Designing a minibinder for an Rrf2 family transcriptional regulator

The target is an Rrf2 family transcriptional regulator from Alphaproteobacteria.

Target sequence: MQVSSFSDYALRILMSLASVPDRTLSVRSLAERHGLSFDHLAKVGQFLAREGFVEATRGRGGGLRLARPADEIMIGDVLRRSEACSGLVECLRPGAEVRCVLAPVCGLSPILAEAEEAFFARLDRRSIADAVPQPAQVRAAIGADG

Starting binder sequence: SFIRIARKAIRELKRKIRATERKIRAAERMLAKLLKKLKRVERKGGSKAARKAIRAKRRHYYVVQSRARHAHDILENWLANVKRQLRRAQ

Predicted starting complex, target first:
Amino acid sequence: MQVSSFSDYALRILMSLASVPDRTLSVRSLAERHGLSFDHLAKVGQFLAREGFVEATRGRGGGLRLARPADEIMIGDVLRRSEACSGLVECLRPGAEVRCVLAPVCGLSPILAEAEEAFFARLDRRSIADAVPQPAQVRAAIGADG
Amino acid sequence: SFIRIARKAIRELKRKIRATERKIRAAERMLAKLLKKLKRVERKGGSKAARKAIRAKRRHYYVVQSRARHAHDILENWLANVKRQLRRAQ
């Protein structure tokens, strides 16, 4: 099982914002520091704002800040949302056209869905705050010391 | 028959979906109530321990809502798949 690059960057952005909980960081600055295109960072930021994890400001450059404390942002919650278009098998992926003749009576699909939920449930006990035990080091890494 | 099996599955999936929707809404109400309580404690200069306890309860309900929303999405996808197969059979 592999976390998508979209999810990876969502978590990295949340960790960056958690190091400066009272500040707005520009989308351009975050993109440069994380080696992402502006458009890619903006797409991840739009997702995070839509899901209620960050607040986005409009205007030149744009900006992001946490919408709630980092210790109220659970890693499992972030991943459930950022992996919503994924699934271990085709029939668990939204929008897939499934031709499996066993689908109406399939006992496997719910078993795999439970395994996926168990993965996320493990992460429910850990917050973004837990991922940033030393905020000053994250601030230095992303150029937000001041 | 396949049509009877599919119709039964649809009814069961709709029932489960409604149950997840109720859980999501109940969690939303609790999160809103706890936010008001947190803001009240913060305005009164409440202790760090009191604020931490309220945030722990908010973390719990965010998890409850997250799990219910995920289950809802899985069930909705399954329902869509069964409905598609039923349309093919008719």

Every structure and binding effect described here is a computer prediction, not a measurement.

Trial 1. Q: On the binder's second helix, R55 and R58 form salt bridges with target D71 and E72, while R69 lies near target R81. What do R55Y, R58N and R69Y do together? A: Predicted affinity falls sharply, and no reliable bound structure emerges. Losing two charge pairs is a plausible cause, though no substitution can be singled out.

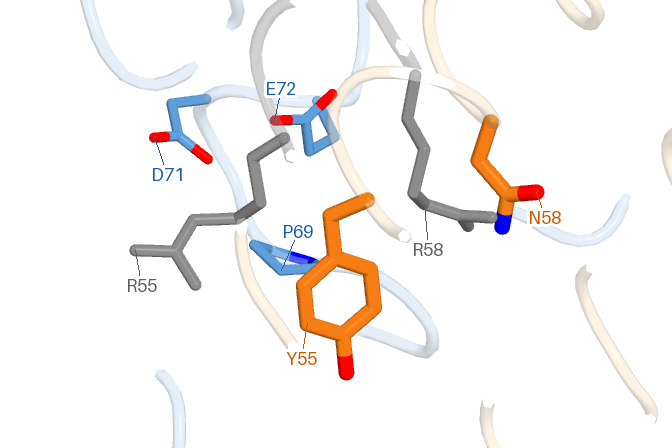
R55Y and R58N beside target P69, D71 and E72, with old side chains gray, new ones orange and target residues blue. The close-ups each come from a single predicted structure, whose polar contacts are dashed; the discussion ignores those that don't recur across predictions.

Trial 2. Q: What if those two salt-bridging arginines receive R55Q and R58L, while I5T changes a first-helix residue that grazes target P104 and V105? A: Predicted affinity falls. Q55 hydrogen-bonds to target E72, L58 hardly reaches it, and T5 remains peripheral. Neutral side chains probably replace the charge pairs poorly.

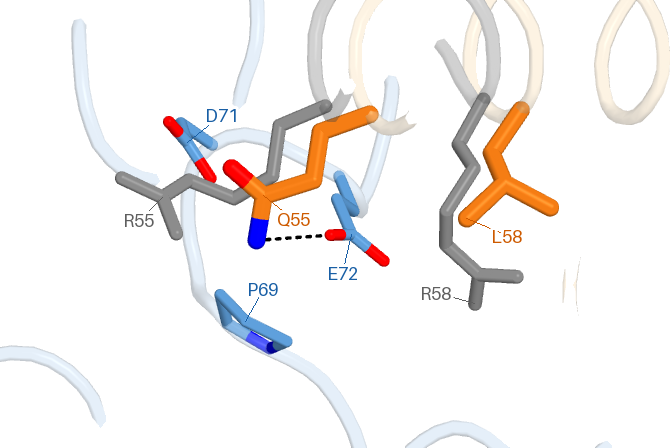
R55Q and R58L with target P69, D71 and E72.

Trial 3. Q: Late in the second helix, binder R84 only brushes target A96, E97 and V98. How does R84Y fare? A: Predicted affinity rises, making this the parent sequence. Y84 packs against target R99, and binder D73, W78 and Q85 gain packing, although a few other contacts disappear. An aromatic ring likely suits this arginine-bearing loop better than another positive charge.

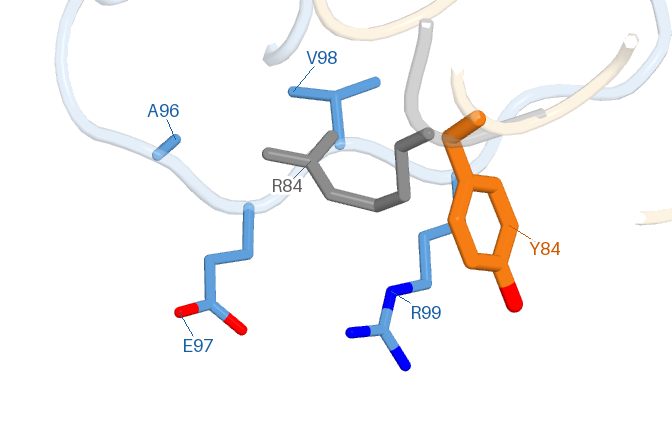
R84Y with target A96, E97, V98 and R99.

Trial 4. Q: Binder R58 pairs with target E72, R59 pairs with D71 and touches E72 and M74, and R69 neighbors target R81. What follows from R58Q, R59E and R69T? A: There is a steep fall in predicted affinity, with no dependable placement of the binder. The set removes two salt-bridging arginines and brings an acid to an acidic patch, which probably repels it.

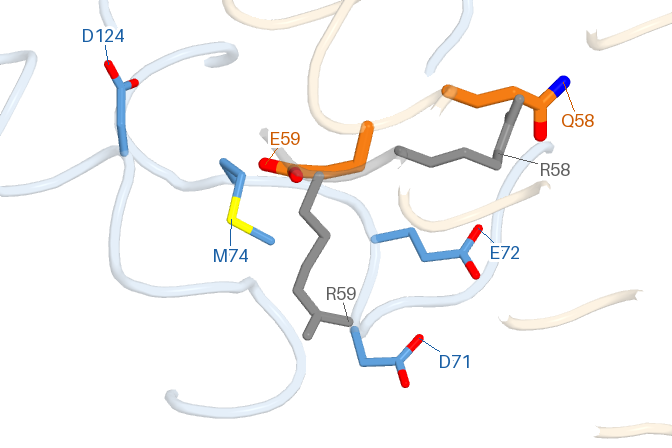
R59E and R58Q with target D71, E72, M74 and D124.

Trial 5. Q: Binder F2 rests on target P104, Y62 on R68 and E72, and D73 on P94. What about F2M, Y62Q and D73W? A: Predicted affinity falls a long way, and the binding arrangement becomes uncertain. Two lost aromatic contacts or the added bulk of tryptophan could each be responsible.

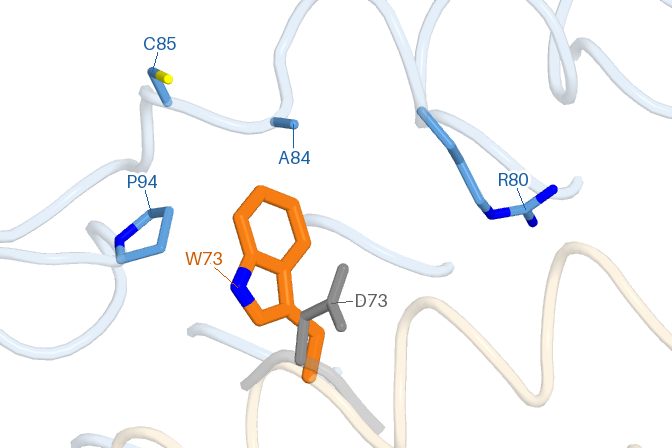
D73W with target R80, A84, C85 and P94.

Trial 6. Q: Binder I5 skims target P104 and V105, S66 hydrogen-bonds to D77 and R80, and R69 sits near R81. How do I5R, S66D and R69K perform? A: Predicted affinity falls heavily, leaving no trustworthy model of the complex. An aspartate at 66 might repel target D77, but that substitution is not tested alone.

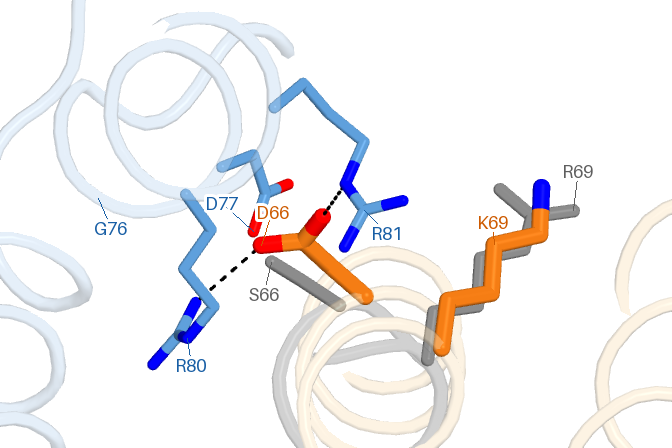
S66D and R69K with target G76, D77, R80 and R81.

Trial 7. Q: Binder R59 packs against target D71, E72 and M74, forming a salt bridge with D71. What does R59I do? A: Predicted affinity falls. I59 still touches E72 and M74 but loses D71, and binder V63 leaves M74. Hydrophobic packing apparently cannot replace arginine's reach and charge.

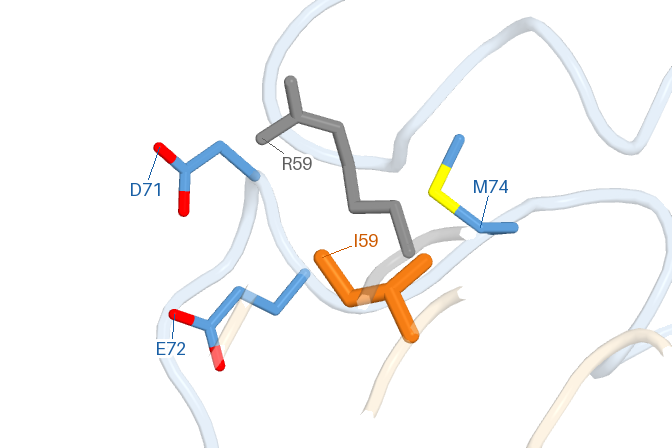
R59I with target D71, E72 and M74.

Trial 8. Q: Binder R58 both packs and pairs with target E72. What is the effect of R58K? A: Predicted affinity holds about steady, and the parent sequence stays. K58 keeps both interactions, suggesting that either long, positive side chain serves here.

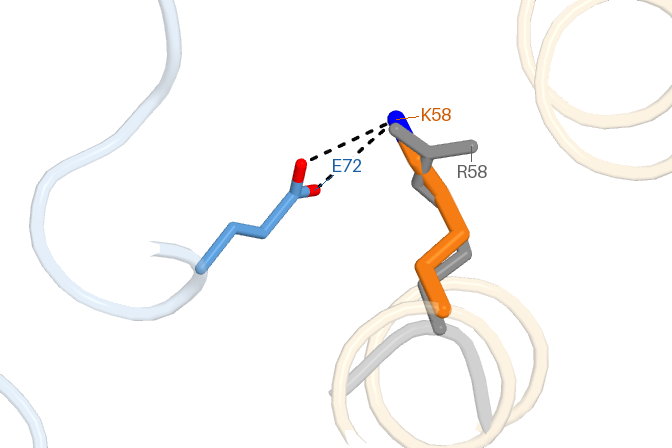
R58K with target E72.

Trial 9. Q: Binder I5 makes only glancing contact with target P104 and V105. What happens with I5R alone? A: Predicted affinity is essentially unchanged, so the parent sequence keeps I5. R5 packs on V105, at what seems a tolerant edge. This points to S66D, R69K or their combination as the trouble in trial 6.

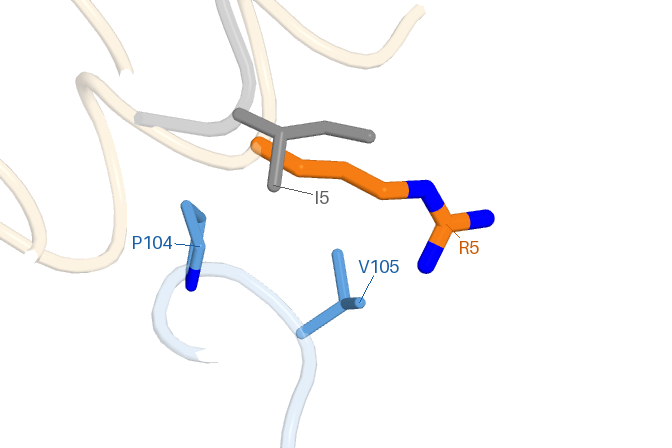
I5R with target P104 and V105.

Trial 10. Q: Binder A6 touches target P104, A56 has no consistent partner, and Y84 lies against R99. Where do A6L, A56K and Y84R lead? A: They lead to a fall in predicted affinity. L6 still touches P104 and K56 finds no steady contact, while R84 loses R99 and merely grazes V98. Reversing trial 3 is the likeliest cause.

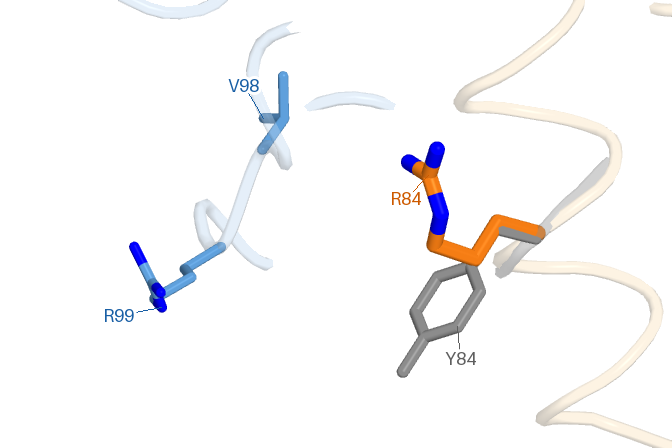
Y84R with target V98 and R99.

Trial 11. Q: Binder R59 spans target D71, E72 and M74. How does R59H compare? A: Predicted affinity falls sharply. H59 retains only M74, and binder R58 loses its salt bridge to E72. Like isoleucine, the shorter, mostly neutral histidine misses D71, and the additional loss of its neighbor's charge pair may explain the larger fall.

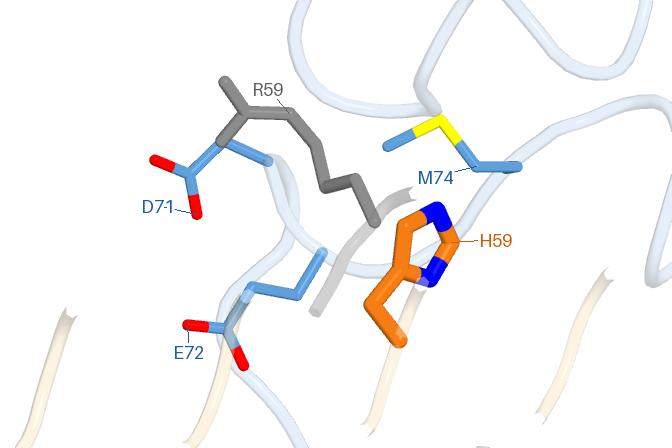
R59H with target D71, E72 and M74.

Trial 12. Q: Binder A6 touches target P104, H70 packs on R80 and F120, and N77 contacts P94 and hydrogen-bonds to the C91 backbone. What comes of A6H, H70R and N77H? A: Predicted affinity rises, and all three enter the parent sequence. H6 stays on P104. R70 keeps the old packing, adding a salt bridge to target E116 and hydrogen bonds to the E83 and S86 backbone. H77 bonds to the backbone of E90 and R93 and packs on C91, R93, P94, A96 and V98. Arginine's reach and histidine's polar ring may both help, but their shares are unknown.

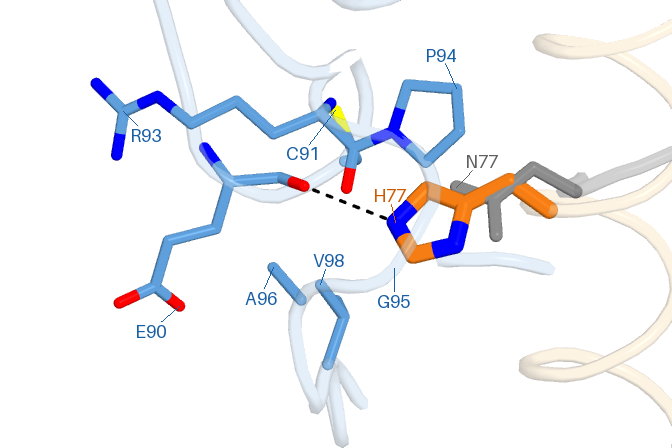
N77H with target E90, C91, R93, P94, G95, A96 and V98.

Trial 13. Q: Midway along the second helix, binder Q65 scarcely meets target R81. What does Q65R bring? A: It brings a rise in predicted affinity and joins the parent sequence. R65 lies near the like-charged target R68, which does not explain the gain. A new salt bridge between binder D73 and target R81 might contribute indirectly.

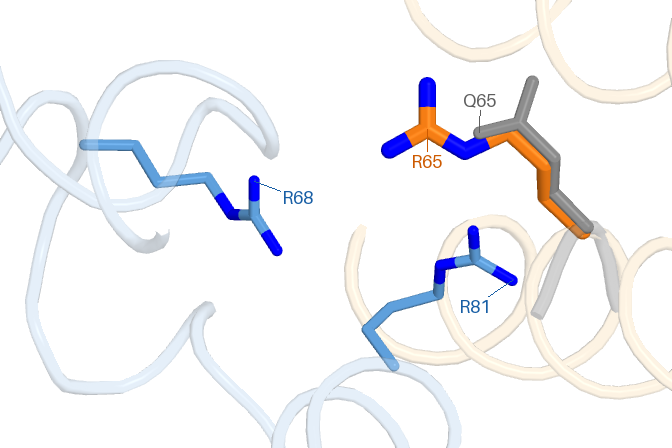
Q65R with target R68 and R81.

Trial 14. Q: Binder D73 now pairs with target R81. How does D73N fare? A: Predicted affinity barely moves, and the parent sequence keeps D73. N73 trades the salt bridge for a hydrogen bond to the target's A84 backbone and packing on P94. These may compensate, or the bridge may matter little.

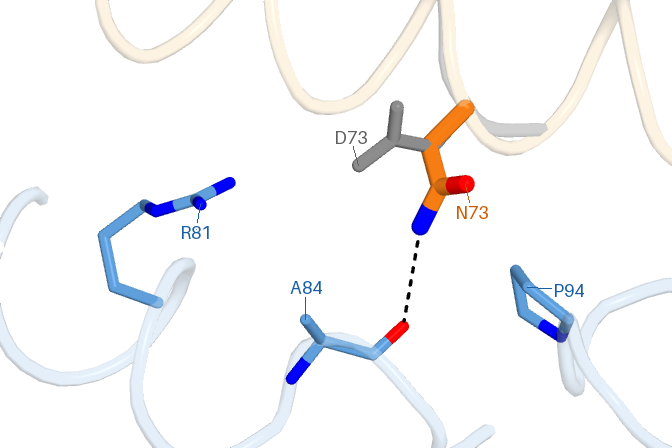
D73N with target R81, A84 and P94.

Trial 15. Q: Binder V82 packs against target A103 and P104. What does V82T change? A: Predicted affinity stays roughly level, and V82 is retained. The similarly shaped but more polar threonine touches both residues only lightly, so close packing here seems dispensable.

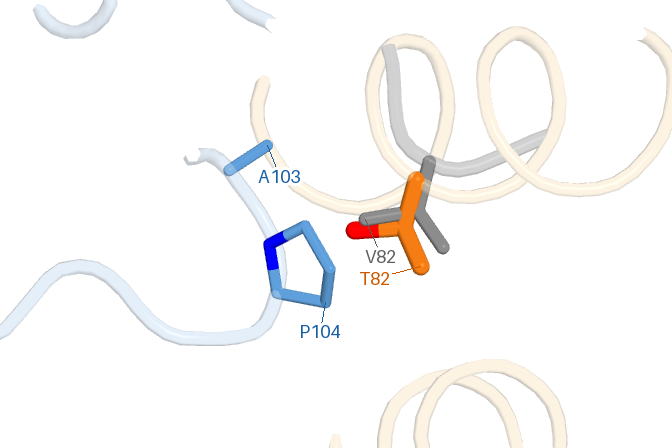
V82T with target A103 and P104.

Trial 16. Q: Binder Y62 lies against target R68 and E72. What is the result of Y62N? A: Predicted affinity falls, so the parent sequence stands. N62 hardly reaches either residue, and binder R58 and V63 also lose packing. The large ring probably supports this whole patch.

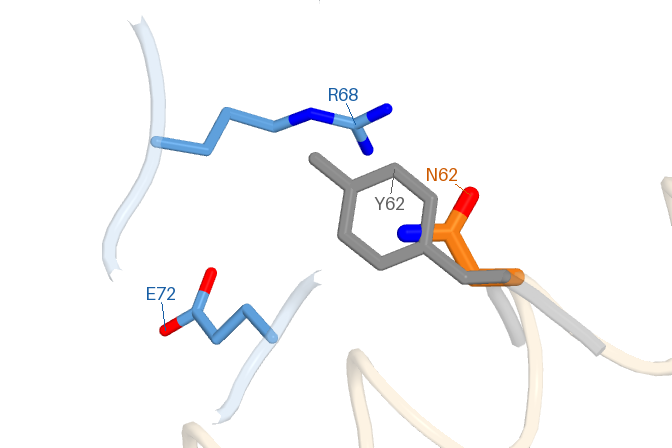
Y62N with target R68 and E72.

The best design comes from trial 13 and carries A6H, Q65R, H70R, N77H and R84Y. Its predicted affinity is far above that of the starting binder, and its interface is modelled with confidence.

Final binder sequence: SFIRIHRKAIRELKRKIRATERKIRAAERMLAKLLKKLKRVERKGGSKAARKAIRAKRRHYYVVRSRARRAHDILEHWLANVKYQLRRAQ

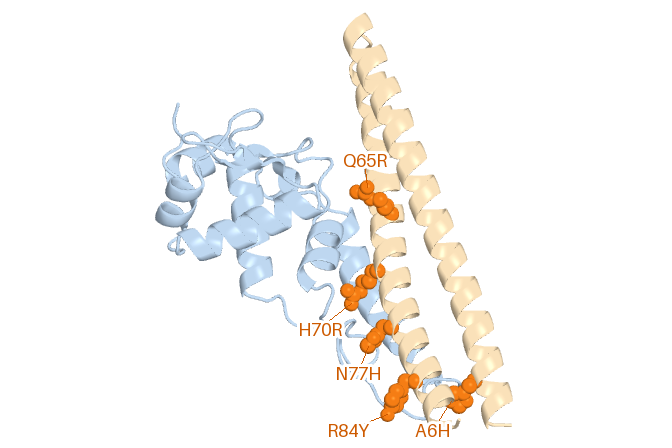
The final complex, with the target pale blue, the binder pale orange and side chains that differ from the start as orange spheres.

The predictions favor a binder whose second helix carries most of the interface. Facing target D71 and E72, they favor long, positive side chains: arginine at 59, arginine or lysine at 58 and, on weaker evidence, arginine at 55. Tyrosine is preferred at 62, against target R68 and E72, and at 84, against R99.

In the middle of the helix, the best model places a small hydrogen-bonding serine at 66 beside target D77 and R80, an arginine at 70 reaching E116, and a histidine at 77 against the E90 to V98 loop, though none is tested alone. Arginine at 65 helps for unclear reasons, while positions 5, 73 and 82 tolerate the single substitutions tried.

The predictions argue against removing positive charge opposite the target's acidic patch, shrinking Y62 or returning arginine to 84. They also suggest caution with an acid at 59 or 66 and with tryptophan at 73, each seen only alongside other substitutions.